Design review: a two-helix minibinder against a HicB-like antitoxin

The target is a HicB-like antitoxin domain-containing protein, possibly one domain of a longer chain. Antitoxins of this family neutralise a partner toxin. The binder is a 65-residue minibinder.

Target sequence: MGKDKYVYPAIFDYANDGISVEFPDLPGCYTCGDTDEEALYMAKEALALHLYGLEEDGCAIPDPSPANTIKAEPNQVVVLVEAWMPPFRDEMKHRSVKKTLTIPKWLDDLAREHNVNFSHLLQNALKEYLGLNEKQP

Starting binder sequence: NKEEIEKELKKARNKVRRIGLEKYDYFAGGNRENSKKVRGEFEARHEKAKKEEEAIKEELRKAEQ

Predicted structure:
């Protein structure tokens, strides 16, 4: 379990077709948006998700650089971005997870012809097998 | 010409943005299988795309002088 709150500097890079966002201290943590509001929202989401991944993988989390040590080009702004982790961790616990499965092609073709919803069918089968169906007496 | 270089720059910039969005979508789904390896692969793809973008930016700077 990591810290409840993280604050990292981000570089908001303004172009005529949008805003690119990257975190100098966190390699591979980047996103974008069309407006300041969207870019900030996406930056908070990307930061929380990236840190969550490092926490879950047991990776070292780099310390943030002081914002005033980051050089910004004329079209760039340094923005301090906060990630509040407890609600994010709770949300991730309840997210759907992609599962990659292999089934015989003939079965896949037949199921698709009948407009089968694979996700719903699998979820219902698992709930029944595990005894996890919602019920009241 | 300069207009063509600017068009290529926009394409390269959008490629970098799309890699970031793809990474987000991948991990937001909660998939933890091989997460360290997959994260490394996204980092490598992003670095390569950033280098391509920077090369085009340099070409544009030379064309503008």
């Amino acid at each position: 379990m990591g810290k409840d709150k993280y604050v990292y500097p981000a570089i908001f890079d303004y172009a005529n077709d949008g805003i690119s966002v990257e975190f100098p201290d966190l390699p591979g943590c980047y996103t974008c948006g069309d407006t300041d509001e969207e870019a900030l929202y996406m930056a908070k989401e990307a930061l929380a998700l990236h840190l969550y991944g490092l926490e879950e993988d047991g990776c070292a989390i780099p310390d943030p650089s002081p914002a005033n040590t980051i050089k910004a080009e004329p079209n760039q702004v340094v923005v301090l971005v906060e990630a509040w982790m407890p609600p994010f961790r709770d949300e991730m616990k309840h997210r759907s997870v992609k599962k990659t499965l292999t089934i015989p092609k003939w079965l896949d073709d037949l199921a698709r012809e009948h407009n089968v919803n694979f996700s719903h069918l699998l979820q219902n089968a698992l709930k029944e097998y595990l005894g996890l169906n919602e019920k009241q007496p | 010409n300069k207009e063509e270089i600017e068009k290529e720059l926009k394409k390269a910039r959008n490629k970098v943005r799309r890699i970031g969005l793809e990474k987000y979508d991948y991990f937001a789904g909660g998939n933890r299988e091989n997460s360290k390896k997959v994260r490394g692969e996204f980092e490598a793809r992003h670095e390569k795309a950033k280098k391509e973008e920077e090369a085009i930016k340099e070409e544009l700077r030379k064309a503008e002088q």

Both the structures and the outcomes below are computed, with each design judged on its predicted interface; nothing here has been measured.

The target site combines several surfaces. One strand runs from Asp13 to Ser20, and another carries Tyr30 and Cys32. Beside them lies the Pro27-Gly28 loop. A helix from Met42 to Asp57 offers Leu49, His50 and several acids, and a second helical patch presents Phe88, Glu91 and Met92, with Arg95 just beyond. The site is therefore partly greasy and strongly acidic. The binder lays two helices across it, joined by a short loop near its residue 30.

1. The first trial makes one replacement in the starting design, Arg13 to Tyr. Arg13 sits on the binder's first helix, packing against target Ala15 and forming a salt bridge with target Asp17. The status of Arg13 to Tyr: predicted affinity is diminished versus the template. Tyr13 does find contacts, packing on Asp17, Gly18 and Cys32 and hydrogen bonding around Gly33 and Asp34. The likely cost is the positive charge, since a neutral ring cannot replace a salt bridge to an acid.

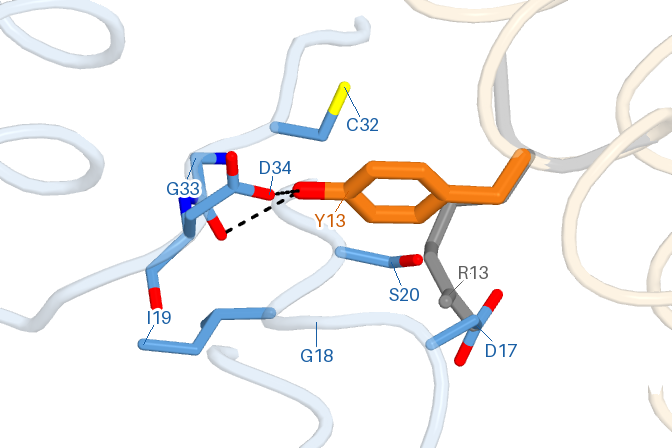
Arg13 to Tyr in close-up, with the old side chain gray, the new one orange and target residues Asp17, Gly18, Cys32 and Asp34 among those in blue. Here and below, any dashes link polar atoms that lie close in one sampled model; the text counts only contacts that most of the models share.

2. Still on the starting design, this trial pairs Gly29 to Asn with Arg39 to Met. Gly29, at the end of helix 1, only grazes target Ser96 and Val97. Arg39, on helix 2, packs on target Leu54 and pairs with Asp57. Let's talk about the pair: it is predicted to hurt binding to the target. Met39 hardly meets Asp57, while binder Phe27 and Arg32 pick up contacts with target Tyr52. Losing the charge pair at Asp57 may matter, but the two replacements cannot be separated.

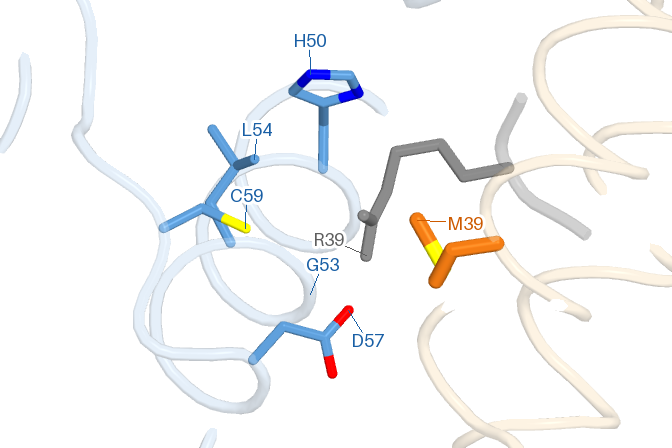
Arg39 to Met in close-up, with target residues His50, Gly53, Leu54, Asp57 and Cys59.

3. Next come Ile19 to Leu and Arg39 to Ile, again on the starting design. Ile19 packs on target Tyr30 from helix 1, and Arg39 holds Leu54 and Asp57 as before. For this double variant, the interface with the target is predicted to bind far worse. The model does not settle on a trustworthy placement of the binder, so there are no contacts from which to argue a cause.

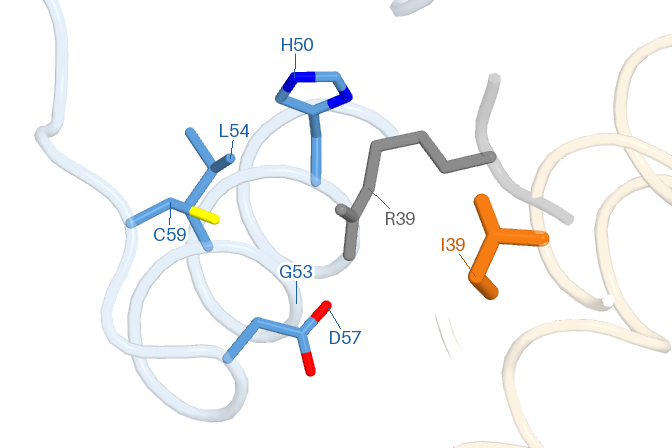
Arg39 to Ile in close-up, with target residues His50, Gly53, Leu54, Asp57 and Cys59.

4. One replacement is made here, Gly29 to Ala, at the helix end that lightly touches target Ser96 and Val97. Following Gly29 to Ala, the target is predicted to be bound better than by the template, so Ala29 is carried forward. The new methyl group makes only slight contact with Arg95 and Ser96, too little to explain the gain. Alanine favors helix more than glycine does, so a steadier helix end is a plausible reason.

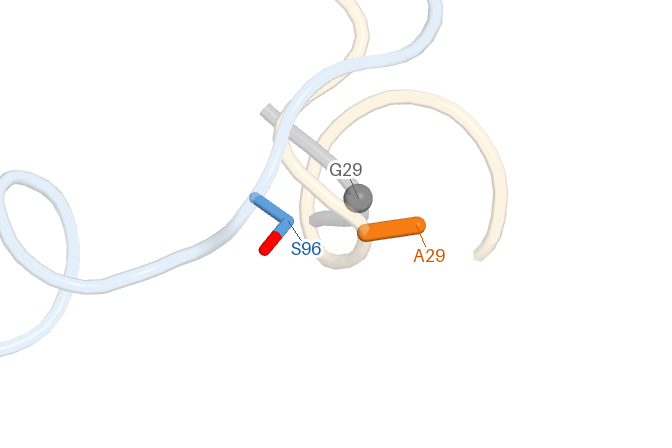
Gly29 to Ala in close-up, with target residue Ser96.

5. On the template with Ala29, three replacements arrive together: Lys10 to Thr, Arg13 to Lys and Arg39 to Lys. Lys10 packs on target Asp17; Arg13 packs on Ala15 and pairs with Asp17; Arg39 packs on Leu54, pairs with Asp57 and hydrogen bonds to the backbone of Gly53. In this triple variant, the binder's hold on the target is predicted to be much weaker. Lys13 now pairs with Asp13 instead of Asp17, and Lys39 keeps only its salt bridge. Hydrogen bonds from binder Arg17, Lys23 and Lys36 also disappear. Positive charge alone seems not to be enough, though no single replacement can be blamed.

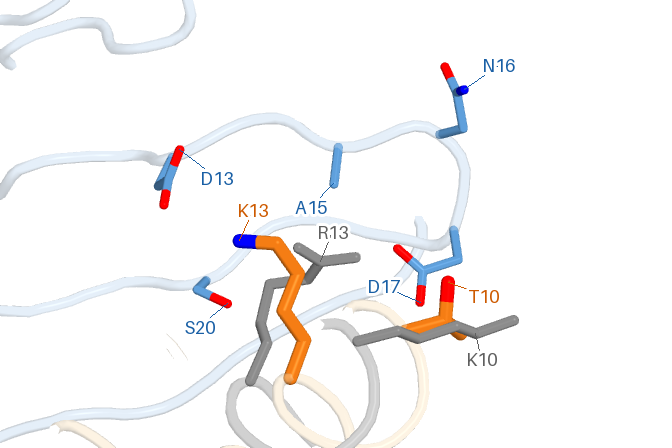
Arg13 to Lys and Lys10 to Thr in close-up, with target residues Asp13, Ala15, Asn16, Asp17 and Ser20.

6. This trial tests Arg17 to Met on the same template. Arg17, on helix 1, pairs with target Asp17, hydrogen bonds to Ser20 and to the backbone of Asp17 and Gly18, and packs on Gly18 and Cys32. The status of Arg17 to Met: predicted affinity is heavily diminished versus the template. Met17 keeps only the packing on Cys32. Neighboring Arg13 reaches Asp13 and Gly18, but apparently does not make up the loss. An uncharged side chain cannot satisfy this polar, acidic spot.

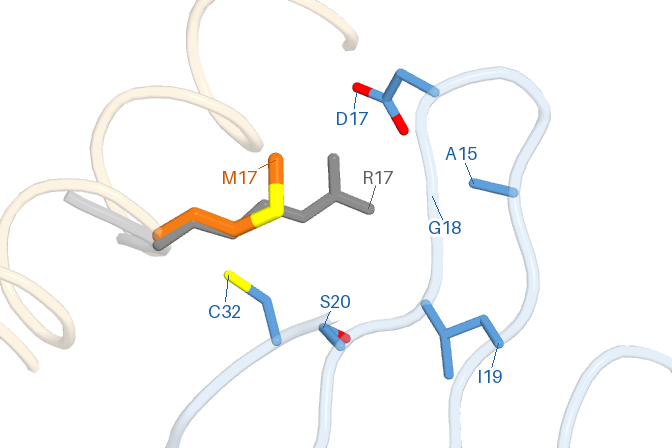
Arg17 to Met in close-up, with target residues Ala15, Asp17, Gly18, Ile19, Ser20 and Cys32.

7. Two helix 2 residues change together, Lys36 to Ser and Arg39 to Glu. Lys36 packs on target Asp57 and Cys59 and hydrogen bonds to the Asp57 backbone; Arg39 has the Gly53, Leu54 and Asp57 contacts already described. Let's talk about this pair: it is not predicted to change binding noticeably, and the template stands. That is surprising, because Ser36 has no steady contact and Glu39 merely brushes Pro27 and Gly28. Binder Lys23 gains packing on Tyr30 but loses its bond to His50. The contacts do not explain the even result.

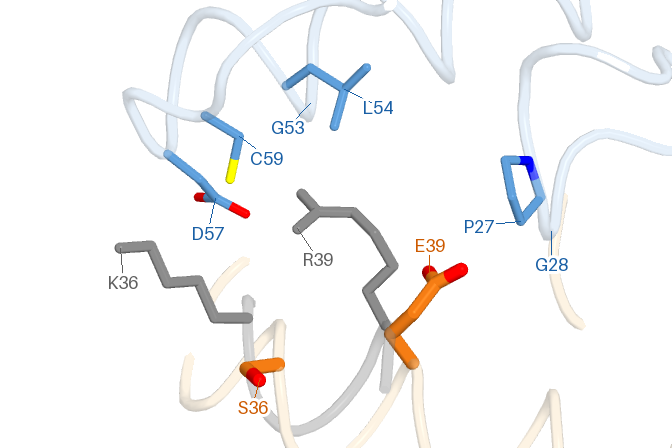
Arg39 to Glu and Lys36 to Ser in close-up, with target residues Pro27, Gly28, Gly53, Leu54, Asp57 and Cys59.

8. Three replacements follow: Tyr24 to Phe, Ala29 to Asn and His46 to Gln. Tyr24 packs on target Glu45, Ala46 and Leu49 and hydrogen bonds to Glu45; Ala29 skims Arg95 and Ser96; His46 packs on Tyr30. For this triple variant, the interface with the target is predicted to bind far worse. The whole binder shifts. Phe24 packs among Leu49, Phe88 and Met92, and Gln46 gains a bond to the Tyr30 backbone, yet Arg17 loses its grip on Asp17. That lost charge pair is a likely contributor, whichever replacement caused the shift.

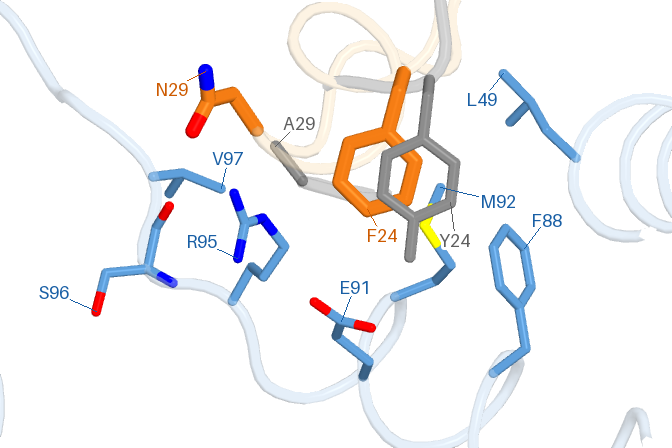
Tyr24 to Phe and Ala29 to Asn in close-up, with target residues Leu49, Phe88, Glu91, Met92, Arg95, Ser96 and Val97.

9. A single replacement, Phe27 to Ile, alters a helix 1 residue that packs on target Leu49. Following Phe27 to Ile, the target is predicted to be bound far worse than by the template. Ile27 still packs on Leu49 and adds Tyr52, but the binder moves and Arg17 loses its contacts with Asp17 and the Gly18 backbone. The smaller, non-aromatic side chain probably fills this greasy spot less well.

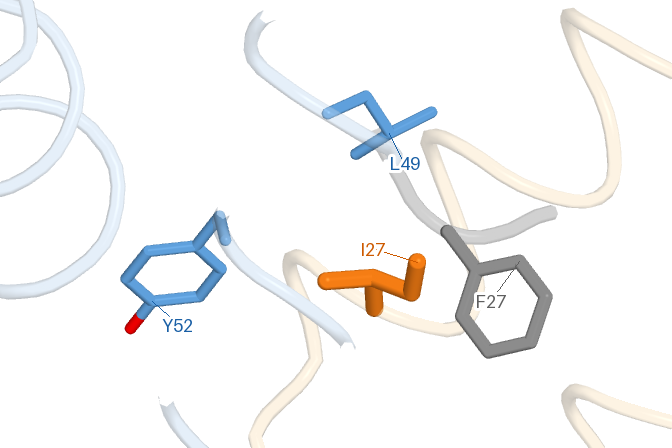
Phe27 to Ile in close-up, with target residues Leu49 and Tyr52.

10. The replacement here is Glu43 to Gln, on helix 2, where Glu43 lies lightly against target Pro27, Gly28 and His50. In this variant, the binder's hold on the target is predicted to be essentially unchanged, so the template stays. Gln43 packs on Pro27, and the backbone of binder Phe42 bonds to Tyr30, while Lys36 loses its bond to the Asp57 backbone. The negative charge at position 43 appears to do little for binding.

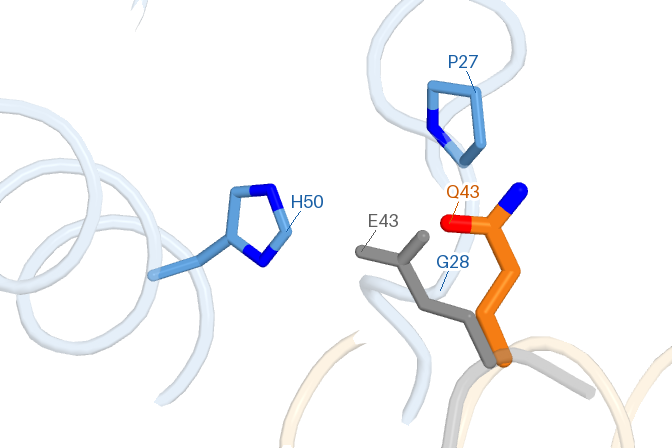
Glu43 to Gln in close-up, with target residues Pro27, Gly28 and His50.

11. Two residues facing target Tyr30 change, Gly20 to Ala on helix 1 and His46 to Leu on helix 2. Gly20 barely reaches Tyr30, while His46 packs on it. The status of Gly20 to Ala with His46 to Leu: predicted affinity is improved over the template, and both are carried forward. Ala20 now packs on Tyr30, Leu46 packs on Gly28 and Tyr30, and binder Lys50 pairs with target Glu22. Added nonpolar surface around an aromatic ring is a reasonable explanation, with the credit shared.

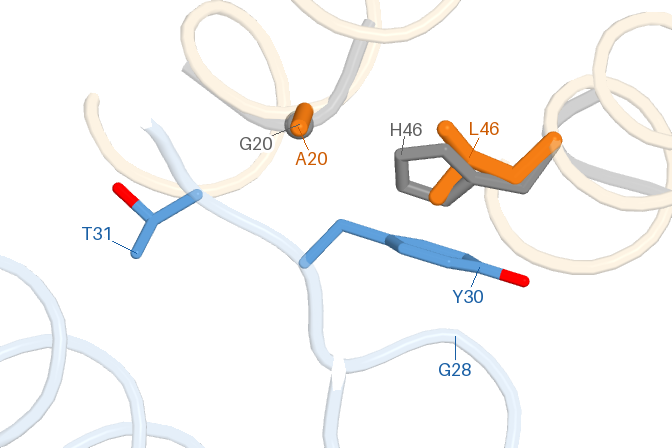
His46 to Leu and Gly20 to Ala in close-up, with target residues Gly28, Tyr30 and Thr31.

12. On the updated template, Phe27 becomes Gly and Glu43 becomes Asp. Phe27 packs on target Leu49, and Glu43 on Pro27. Let's talk about this pair: it is predicted to hurt binding to the target. Gly27 leaves only slight contact with Leu49 and Met92, and Asp43 just reaches Gly28. Lys23 and Arg32 also lose hydrogen bonds. Removing the aromatic ring is the likelier cost, although the pair was not split.

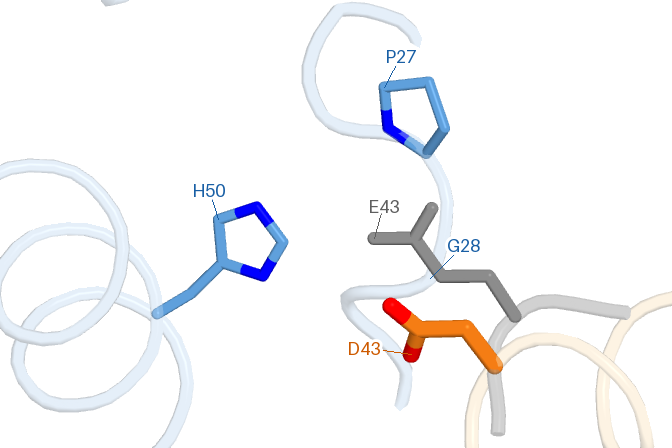
Glu43 to Asp in close-up, with target residues Pro27, Gly28 and His50.

13. Three replacements are combined: Asn14 to Gln, Ala28 to Arg and Glu43 to Val. Asn14 scarcely touches target Asp17, Ala28 offers a backbone hydrogen bond to Arg95, and Glu43 packs on Pro27. For this triple variant, the interface with the target is predicted to bind better, and all three join the template. Gln14 hydrogen bonds to Asp17, and Val43 packs on Pro27 and Gly28. Arg28 pairs with Glu45 and Glu91 and packs on Leu49, Phe88 and Met92, despite sitting near the like-charged Arg95. Its new charge pairs are a plausible source of the gain, but the trial does not isolate them.

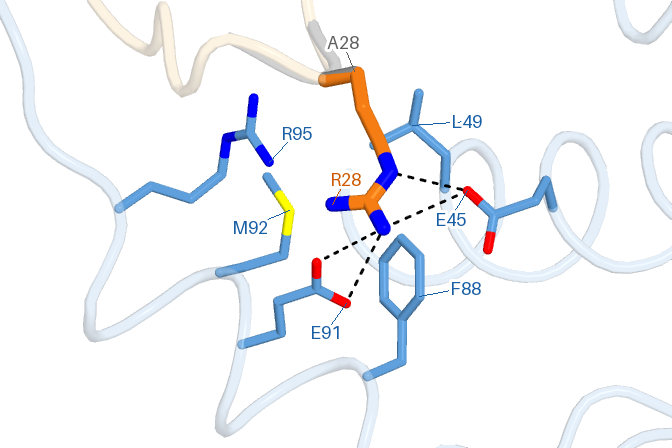
Ala28 to Arg in close-up, with target residues Glu45, Leu49, Phe88, Glu91, Met92 and Arg95.

14. The new template receives Ser35 to Asp, Leu46 to Ile and Glu47 to Pro, all on helix 2. Ser35 hydrogen bonds to target Asp57, Leu46 packs on Gly28 and Tyr30, and Glu47 hydrogen bonds to Tyr30 and to the Gly28 backbone. Following these replacements, the target is predicted to be bound far worse than by the template. Ile46 keeps the old packing, but Pro47 only packs on Gly28 and Asp35 barely meets Arg95. The loss of hydrogen bonds at positions 35 and 47 probably contributes.

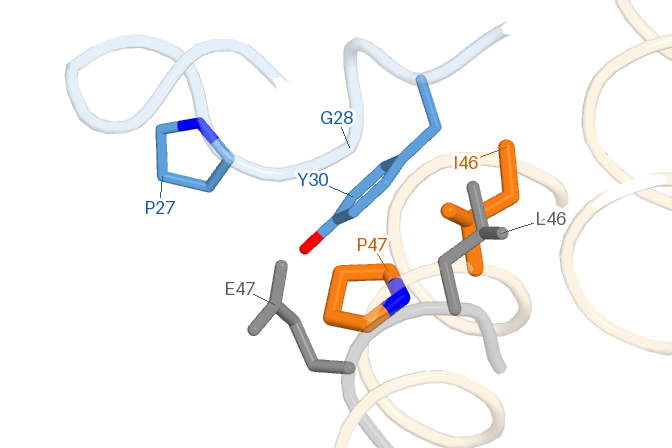
Leu46 to Ile and Glu47 to Pro in close-up, with target residues Pro27, Gly28 and Tyr30.

15. Now Lys23 to Leu, Phe27 to Tyr and Glu47 to Leu are made together. Lys23 hydrogen bonds to target His50 and the Gly28 backbone, Phe27 packs on Leu49, and Glu47 bonds to Tyr30 and the Gly28 backbone. In this triple variant, the binder's hold on the target is predicted to be much weaker. Tyr27 packs on Leu49 and His50, and Leu47 on Pro27, but Leu23 hardly touches Gly28. Two polar side chains that bonded to the loop are now greasy, a probable cause that remains shared.

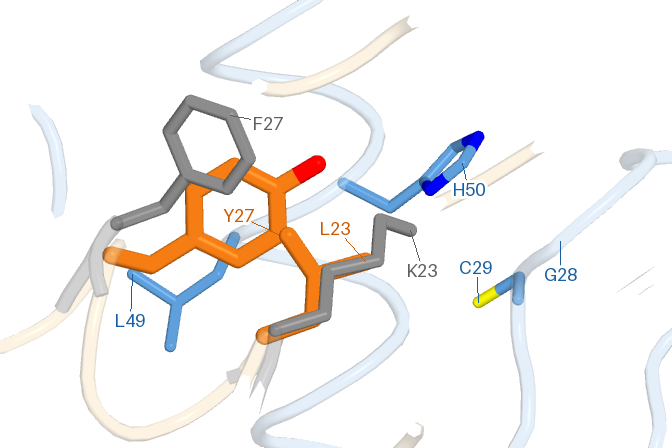
Phe27 to Tyr and Lys23 to Leu in close-up, with target residues Gly28, Cys29, Leu49 and His50.

16. Arg13 to Tyr returns, this time on the improved template, where Arg13 still packs on target Ala15 and pairs with Asp17. The status of Arg13 to Tyr: predicted affinity is heavily diminished versus the template. Tyr13 packs on Asp17 and Gly18, while Arg17 turns partly toward Asp34 and Val16 leaves Tyr30. As before, the missing positive charge is the simplest explanation.

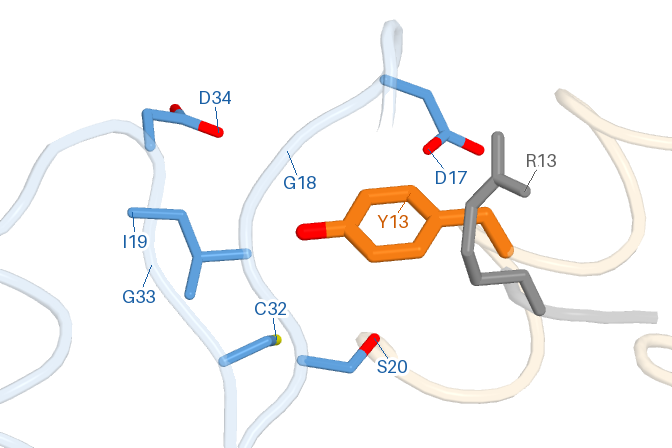
Arg13 to Tyr on the later template in close-up, with target residues Asp17, Gly18, Ile19, Ser20, Cys32, Gly33 and Asp34.

17. The last trial is Gln14 to Leu, which removes a hydrogen bond to target Asp17. Let's talk about Gln14 to Leu: it is not predicted to change binding appreciably, and Gln14 stays. Leu14 only grazes Asp17, and binder Glu47 adds packing on Pro27. The Gln14 hydrogen bond therefore looks dispensable.

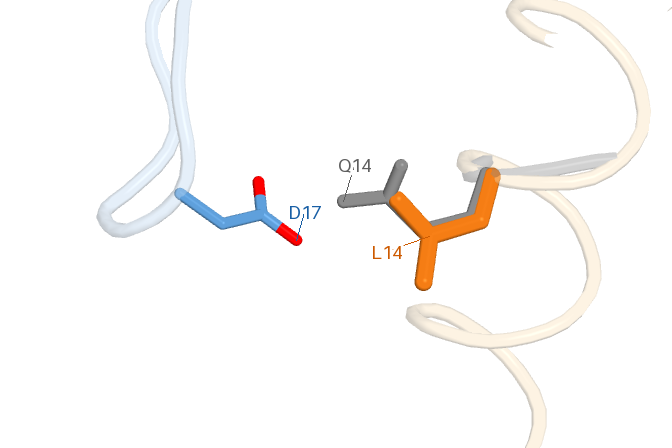
Gln14 to Leu in close-up, with target residue Asp17.

The best design overall is the template set in trial 13, predicted to bind far better than the starting design. It carries Gln14, Ala20, Arg28, Ala29, Val43 and Leu46.

Final binder sequence: NKEEIEKELKKARQKVRRIALEKYDYFRAGNRENSKKVRGEFVARLEKAKKEEEAIKEELRKAEQ

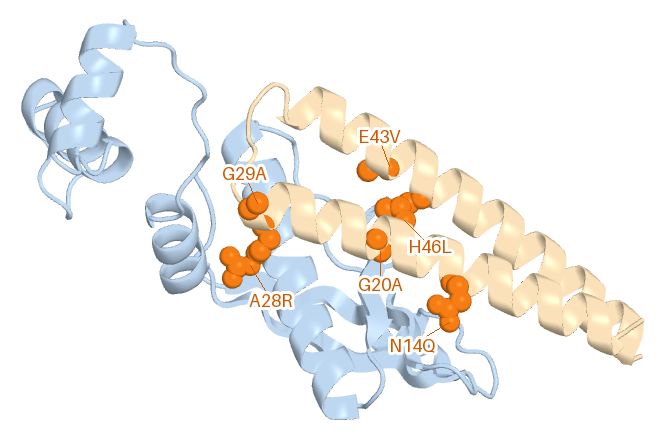
The whole final complex, target pale blue and binder pale orange, with the side chains that differ from the start as orange spheres.

What does this target want from a binder? The predictions favor arginine at positions 13 and 17, facing the acidic strand around Asp17; tyrosine at 13 and methionine at 17 each cost affinity on their own. They favor phenylalanine at 27 against Leu49: isoleucine alone is much worse, and glycine and tyrosine fare badly in combinations. Around Tyr30 and the Pro27-Gly28 loop, small or greasy side chains at 20, 43 and 46 appear in improved designs, though always in company. Lys23 and Glu47 seem worth keeping as polar partners for that loop, since the combinations that replace them do far worse. Arg28 suits the Glu45 and Glu91 patch, again with shared credit, and alanine is favored over glycine at 29. Position 39 is less clear: methionine, isoleucine and lysine appear in losing combinations, yet glutamate beside Ser36 holds even. Position 14 tolerates change. Above all, the predictions advise against trading the charged contacts at Asp17 for neutral side chains.